User: The target is a tRNA-specific adenosine deaminase from Actinomycetota: MEHTVKITGEHKDLYRGSFRDTPDEKIMRKALCLAHAAGEKGEIPVGAVIADVNGKTIAEGFNKREESKDPTDHAEIIAIRKASQMLKDWRLSGLTLFVTMEPCTMCAGAIVTSRISRVVFGAFNNKTGSVGSRIDILRDEILNTNIEVVSGVLISECEGVLAKFFADLR

The starting design is a 69-residue minibinder: PLLTQRQRLAAERYGASLGFDDEAMRVLRAIVSGEGLESQEEVVEALRELFAEFGDPESNEEFIERLLQ

Computed backbone of the complex, before any changes:
């Protein structure tokens, strides 16, 4: 079951495992909790957290499309709206958006418009992912975008919550 | 930075396609961010070692070659 990554030679110490979460992983676990909550309500289980440079949570969101009957109520959109309200500013410069699944085209556009500085995502979205899977809106020369992205954070757990949801779907 | 962020994301996506778990992804991110590495050659060698656990040698080398373009 568990796969141990083995690196030899002079790089060995770089790759020694830690049993503690990294700062990004800690915040992604919060997003995972939100994804679980969405799944329990019959929503595709995607969660999002916007945090400042110190890792303090500014806003949270999870998918609410079915509940709100609004096709744009993705976790990212909800988190962005709440962060802007909390800060009383539409500009979210310097903030990081954490999301359990790679943003679609709509959400990637919202990220650009909101001026979010950094995006961290877990699972890749091969169908509509717009941060590298199908297209890349966040780093595009024509759109003049160059947003910092970290991908695959807690990828096993982010994929797991999606897989469990669809396996349990009746 | 030893790799551009486009290169870093491409490597992370490739690892995910090989079925990397969380630990493999942490290692991959450390390599592509350049932590404890001093040259692009060191990054490439570390990537070869890591990918060898999961992908076949030909596919891995094709990816690495494309990554450095």
């Amino acid at each position: 079951m568990e796969h141990t990554v083995k690196i030899t030679g002079e790089h060995k110490d770089l790759y020694r495992g830690s049993f503690r979460d990294t700062p990004d992983e800690k915040i992604m676990r919060k997003a995972l909790c939100l994804a679980h909550a969405a799944g329990e309500k019959g929503e595709i289980p995607v969660g999002a957290v916007i945090a400042d440079v110190n890792g303090k949570t500014i806003a949270e969101g999870f998918n609410k499309r079915e509940e709100s009957k609004d096709p744009t109520d993705h976790a990212e959109i909800i988190a962005i709206r709440k962060a802007s309200q909390m800060l009383k500013d539409w500009r979210l410069s310097g903030l990081t958006l954490f999301v359990t699944m790679e943003p679609c085209t709509m959400c990637a556009g919202a990220i650009v418009t909101s001026r979010i500085s950094r995006v961290v995502f877990g699972a890749f979205n091969n169908k509509t992912g717009s941060v590298g899977s199908r297209i890349d809106i966040l780093r595009d020369e024509i759109l003049n975008t160059n947003i910092e992205v970290v991908s695959g954070v807690l990828i096993s757990e982010c994929e797991g919550v999606l897989a469990k949801f669809f396996a349990d779907l009746r | 930075p030893l790799l551009t962020q486009r290169q870093r994301l491409a490597a992370e996506r490739y690892g995910a396609s090989l079925g990397f778990d969380d630990e493999a992804m942490r290692v991959l991110r450390a390599i592509v961010s350049g932590e404890g590495l001093e040259s692009q050659e060191e990054v490439v060698e570390a990537l070869r070692e890591l990918f060898a656990e999961f992908g076949d040698p030909e596919s891995n080398e094709e990816f690495i070659e494309r990554l450095l373009q």

Where does it sit?

Advisor: The structures and binding outcomes here are all computer predictions, not measurements. The binder's first helix lies against target Phe124, Ser133, Arg139 and the stretch from Asn146 to Ser151. Its second meets target Tyr15, Glu25 and Gly152 through Ser156, and its third rests near target Ile7.

User: Give me a call on L28V, in the second helix: keep, cut, or indifferent?

Advisor: Keep; predicted binding improves. Neither leucine nor valine holds a steady target contact, so the effect is probably indirect. The binder repositions, and the backbone of its Gly19 and Phe20 gains hydrogen bonds to target His3, Thr4 and Val5.

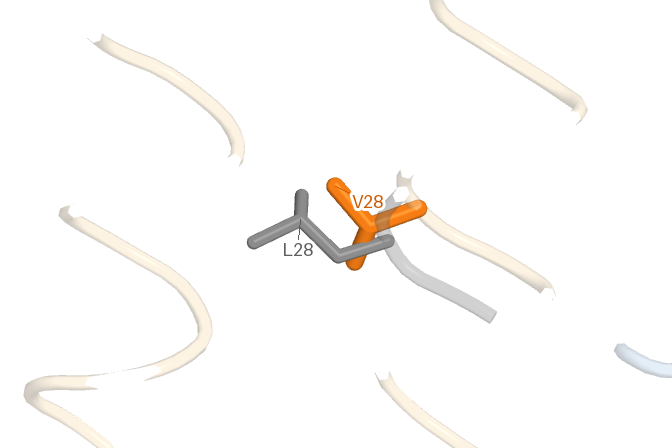
L28V, with no target residue near enough to draw; close-ups show old side chains in gray, new ones in orange and target residues in blue. In every panel, a dashed line is a polar contact in that particular model; a bond that most other predictions lack is treated as absent in the text.

User: Is this binder improved by R29K, next door?

Advisor: It appears not; modelled binding worsens. Arginine forms a salt bridge with target Glu25, hydrogen-bonds to the Gly152 backbone and packs against Val153. Lysine makes only a backbone bond to target Ser151, so positive charge alone seems a poor substitute.

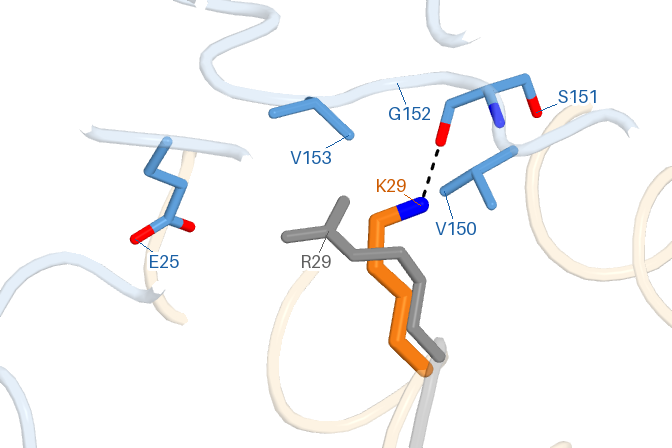
R29K with target Glu25 and Val150 through Val153.

User: Is binding diminished in the D21S variant?

Advisor: Yes, it is predicted to be. This loop aspartate pairs its backbone with target Val5 and its charge with Lys6. Uncharged serine only grazes target Ser156, the binder moves, and the bonds gained with L28V disappear. The salt bridge may help hold the loop in this pose.

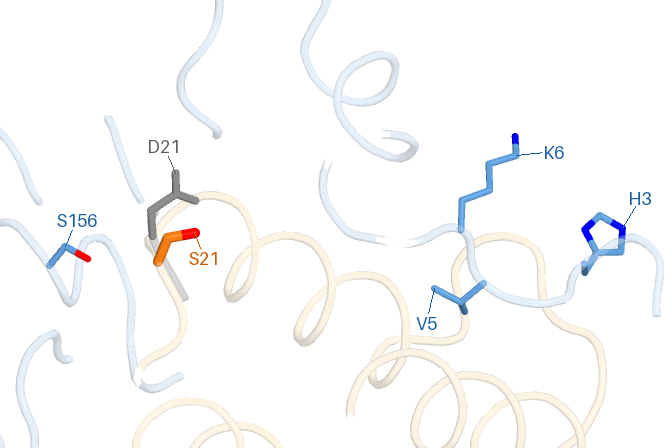
D21S with target His3, Val5, Lys6 and Ser156.

User: Claim: the R13H variant and the best design so far bind about equally. True or false?

Advisor: False; the variant is expected to bind worse. From the first helix, arginine lies against target Phe124 and Ser133 and hydrogen-bonds to the serine. Histidine retains only Phe124, presumably for lack of reach.

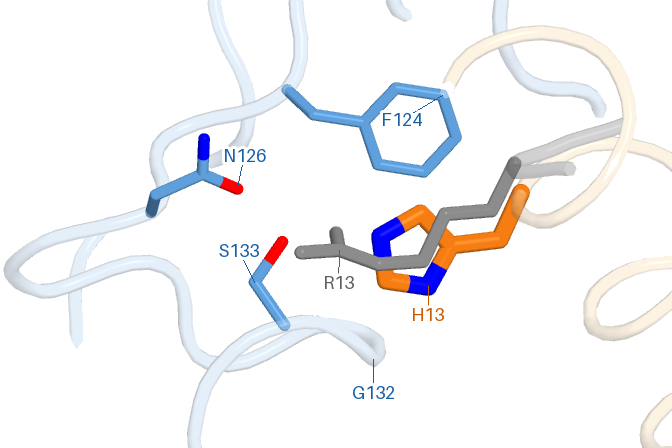
R13H with target Phe124, Asn126, Gly132 and Ser133.

User: Keep, cut, or indifferent on Q5W, in the same helix?

Advisor: Cut; predicted binding falls sharply. Glutamine nestles against target Arg139 and Glu148 while hydrogen-bonding to Asn146 and the backbones of Ile147 and Val149. The variant cannot be placed reliably, and a bulky indole is unlikely to reproduce an amide's bonds.

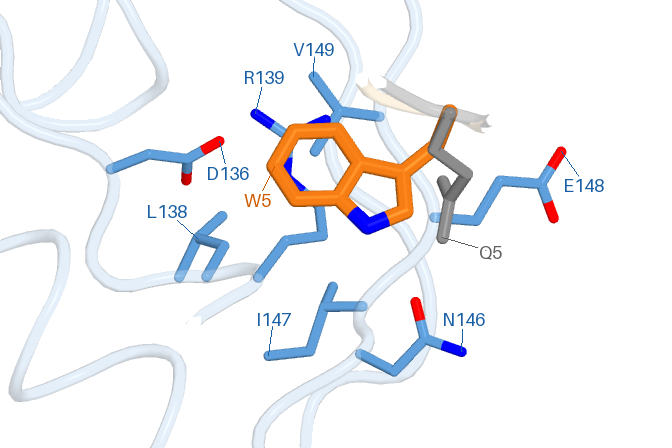
Q5W overlaid on the earlier pose, with target Arg139 and Asn146 through Val149.

User: Is the binder improved by E23Q, A24V and E35Q together?

Advisor: It appears not; computed binding worsens. In the second helix, position 23 gives up a salt bridge with target Lys12, and position 24 trades target Ile7 for His3. The loop's new Gln35 just brushes target Leu14. The backbone bonds from binder residues 19 and 20 also go, but no single edit can be blamed.

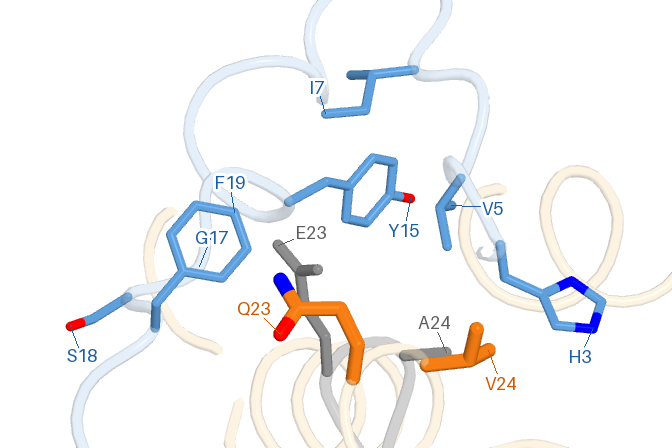
E23Q and A24V with nearby target residues, including His3, Ile7 and Phe19.

User: Do E12L, D21Q and R29K together diminish binding?

Advisor: Yes, greatly, in the prediction, and no dependable pose emerges. Leucine cannot make the side-chain hydrogen bonds that binder Glu12 offers target Ser151, and glutamine lacks the charge to pair with target Lys6. R29K is already unfavorable alone, so the separate costs are unclear.

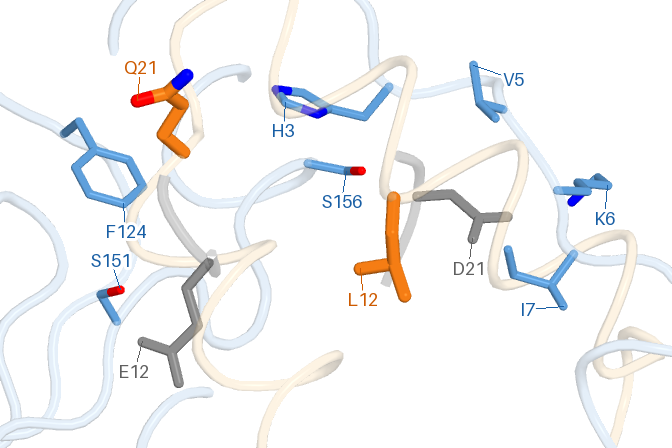
D21Q and E12L overlaid on the earlier pose, with target residues including Val5, Lys6 and Ser151.

User: Claim: E49A, in the third helix, leaves binding about equal. True or false?

Advisor: False; modelled binding is worse. Glutamate only skims target His11 and alanine has no lasting contact, which explains little. Elsewhere, salt bridges from binder Glu23 to target Lys12 and binder Arg26 to target Asp21 vanish, suggesting an indirect effect.

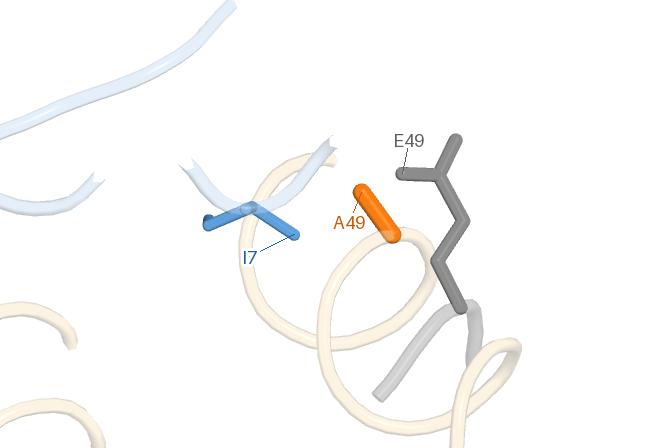
E49A with target Ile7.

User: Your call on L9F, in the first helix: keep, cut, or indifferent?

Advisor: Keep; predicted binding improves. Leucine touches target Arg139 and Val149. Phenylalanine retains both and adds Phe121, Phe124, Gly132 and Ser151, apparently filling a partly aromatic hollow that leucine leaves open. The best design so far now carries L28V and L9F.

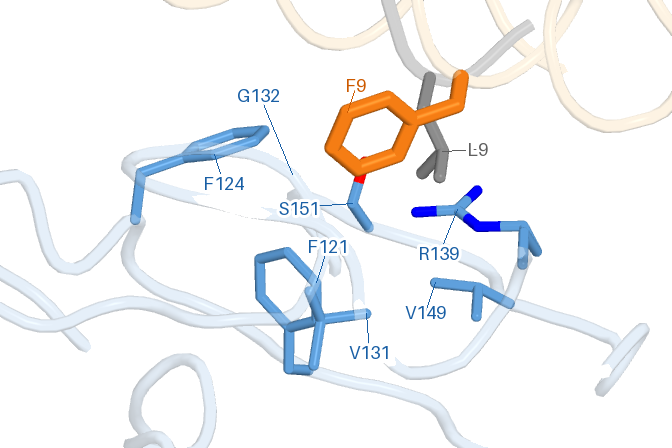
L9F with target residues including Phe121, Phe124, Gly132, Arg139, Val149 and Ser151.

User: Is this binder improved by F20V, R29H and E49K together?

Advisor: It appears so in the model, and all three carry forward. Binder His29 forgoes the salt bridge to target Glu25, but packs against Val150 and Val153 and bonds to the Ser151 backbone. Binder Val20 leaves target His3 and Val5 to graze Ile155 and Ser156, while binder Lys49 has no stable partner.

The binder resettles, losing backbone bonds to target Val5 and gaining a salt bridge from its Arg8 to target Glu148. The credit belongs to the set.

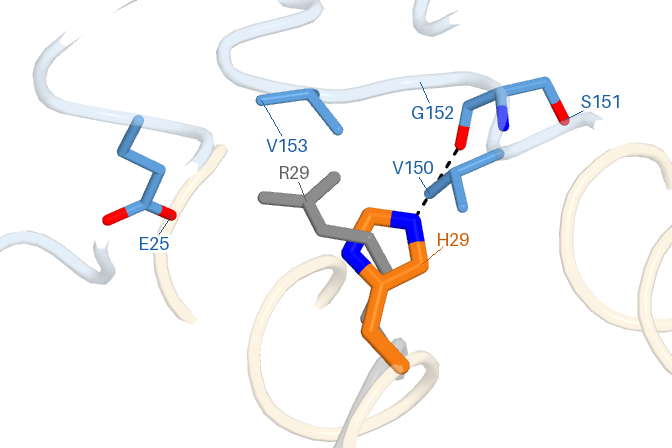
R29H with target Glu25 and Val150 through Val153.

User: Is binding diminished by A16L, E23L and E53K together?

Advisor: Yes, it is predicted to drop steeply, with no trustworthy pose. Binder Ala16 sits against target Phe124, where leucine might crowd. Binder Glu23 only brushes the target helix around Lys12, and binder Glu53 has no consistent contact. Crowding is a guess, since none of these edits is isolated.

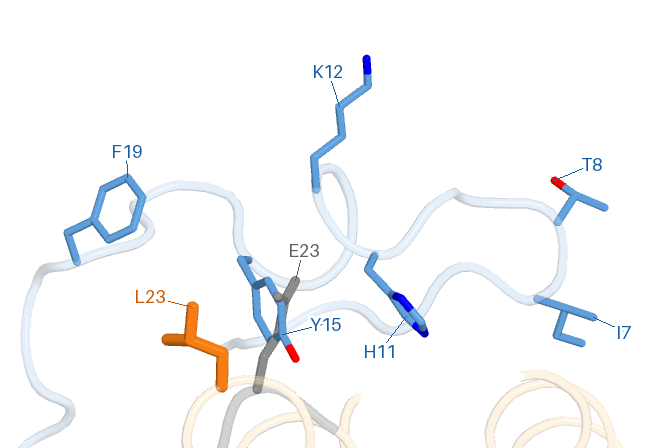
E23L with target residues including His11, Lys12 and Tyr15.

User: Claim: the M25N variant binds about as well as the best design so far. True or false?

Advisor: False; it is expected to bind far worse. From the second helix, methionine packs against target Gly152 and Ile155. Asparagine replaces that with a hydrogen bond to the Gly152 backbone, which seems poor compensation for a long nonpolar side chain.

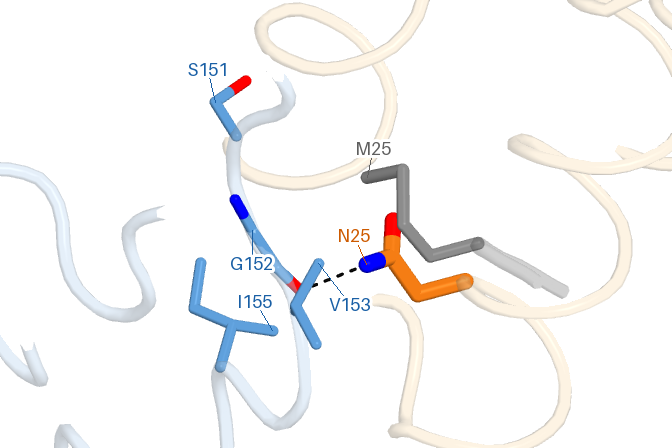
M25N with target Ser151, Gly152, Val153 and Ile155.

User: Keep, cut, or indifferent on D22P, at the start of that helix?

Advisor: Cut; computed binding is much worse, and the placement becomes uncertain. Aspartate rests on target Leu154 and Ser156 and hydrogen-bonds to the backbones of Ile155, Ser156 and Glu157. It appears to cap that target helix, despite Glu157's like charge. Proline's side chain cannot accept such bonds.

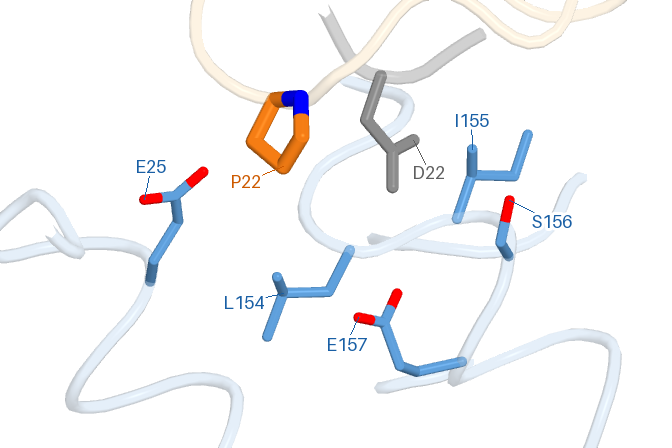
D22P with target Glu25 and Leu154 through Glu157.

User: Is the binder improved by E38K?

Advisor: It appears not; predicted binding hardly changes, so the edit is left out. Neither side chain at this loop position engages the target steadily. The salt bridge from binder Arg8 to target Glu148 disappears, suggesting it is dispensable.

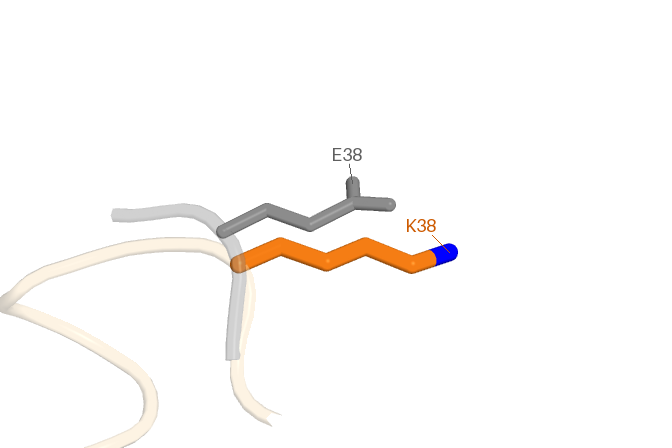
E38K, with no target residue near enough to draw.

User: Is binding diminished in the Q5F variant?

Advisor: Yes, heavily, in the model. Phenylalanine lies against target Asn146, Ile147 and Glu148 but makes none of glutamine's hydrogen bonds. Occupying this spot is apparently not enough without polar partners for the target backbone.

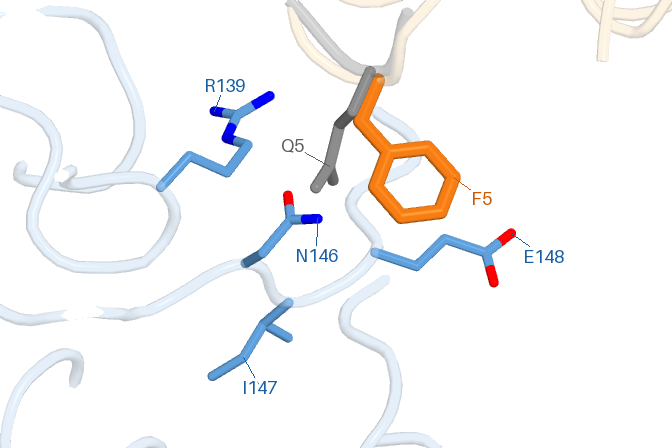
Q5F with target Arg139, Asn146, Ile147 and Glu148, the old binder overlaid on the new pose.

User: Claim: reverting with K49E leaves binding about equal. True or false?

Advisor: True, about equal by prediction, so Lys49 stays. Where lysine has no regular partner, glutamate touches target Thr8 and bonds to the Gly9 backbone. Binder Glu53 also gains salt bridges to target Lys12 and Arg16, without evident benefit. This suggests E49K adds little to the earlier triple edit.

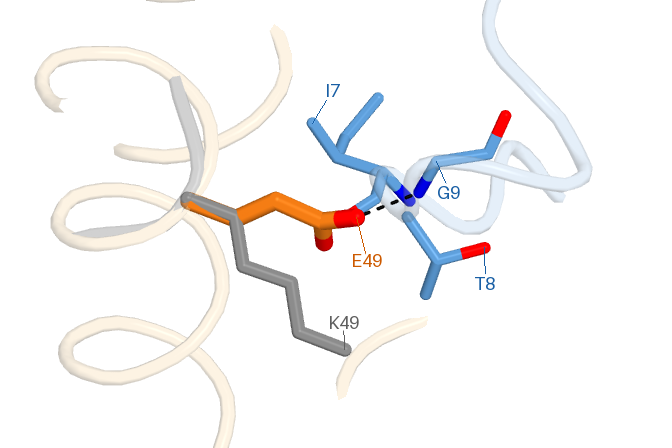
K49E with target Ile7, Thr8 and Gly9, the old binder overlaid on the new pose.

User: Your call on Q5V: keep, cut, or indifferent?

Advisor: Cut; modelled binding plunges, and no convincing pose is found. Valine is small, so excess bulk cannot explain every loss here. Like both aromatics, it lacks the amide that links glutamine to target Asn146, Ile147 and Val149.

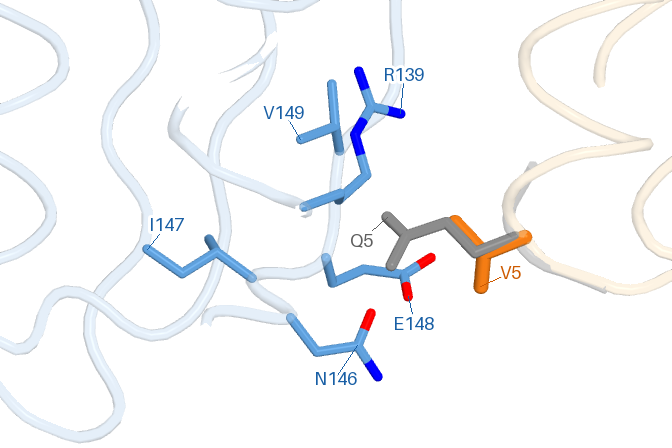
Q5V overlaid on the earlier pose, with target Arg139 and Asn146 through Val149.

User: Is this binder improved by Q5A, R26Q and E35T together?

Advisor: It appears not; predicted binding is far worse and the pose unresolved. The edits remove binder Gln5's amide, the charge pairing binder Arg26 with target Glu25, and a glutamate that scarcely reaches target Met1. The other position 5 trials make Q5A a likely contributor, though it is not isolated.

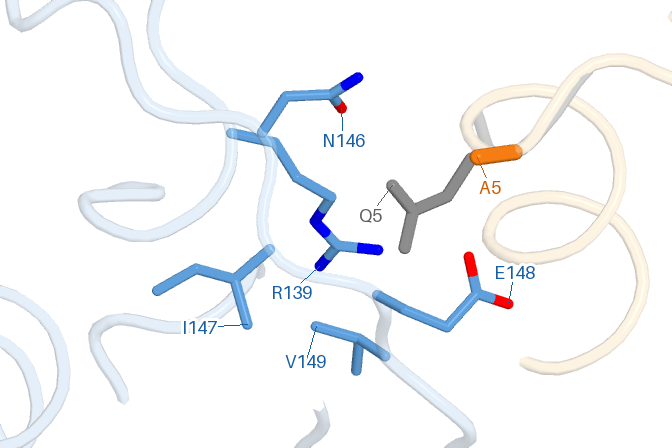
Q5A overlaid on the earlier pose, with target Arg139 and Asn146 through Val149.

User: Is binding diminished in the K49R variant?

Advisor: No, it is predicted to stay about level, and lysine remains. Arginine adds only glancing contact with target Thr8 and Lys12. Long side chains of either charge seem interchangeable here, although alanine fares worse in an earlier design.

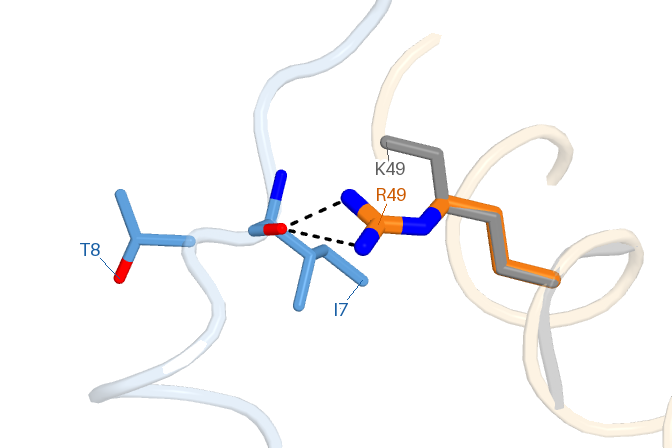
K49R with target Ile7 and Thr8, the old binder overlaid on the new pose.

User: Which design is best overall?

Advisor: The one carrying L9F, F20V, L28V, R29H and E49K. It is predicted to bind far better than the start, with a confidently modelled interface: PLLTQRQRFAAERYGASLGVDDEAMRVVHAIVSGEGLESQEEVVEALRKLFAEFGDPESNEEFIERLLQ

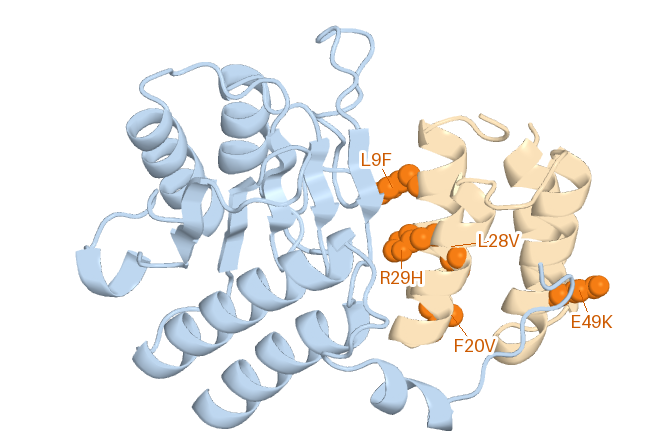
The final complex, with the target pale blue, the binder pale orange and side chains that differ from the start as orange spheres.

User: What does this target want from a binder?

Advisor: The predictions favor an interface carried by the first two helices, with polar side chains meeting exposed target backbone. Binder Gln5 supplies an amide to target Ile147 and Val149, and binder Asp22 caps the helix beginning at target Ile155. Binder Glu12 bonds to target Ser151, though it is never changed alone.

Between these anchors, they favor an aromatic ring at binder position 9 beside target Phe124, a long arginine at 13 reaching target Ser133, and a nonpolar methionine at 25 against target Ile155. Valine at 28 seems to help indirectly. Val20 and His29 are supported only as part of a combination, and charge at 38 or 49 matters little.

They disfavor aromatic or small nonpolar replacements at binder position 5, histidine at 13, proline at 22 and asparagine at 25. In the earlier pose, serine at 21, lysine at 29 and alanine at 49 are also best avoided.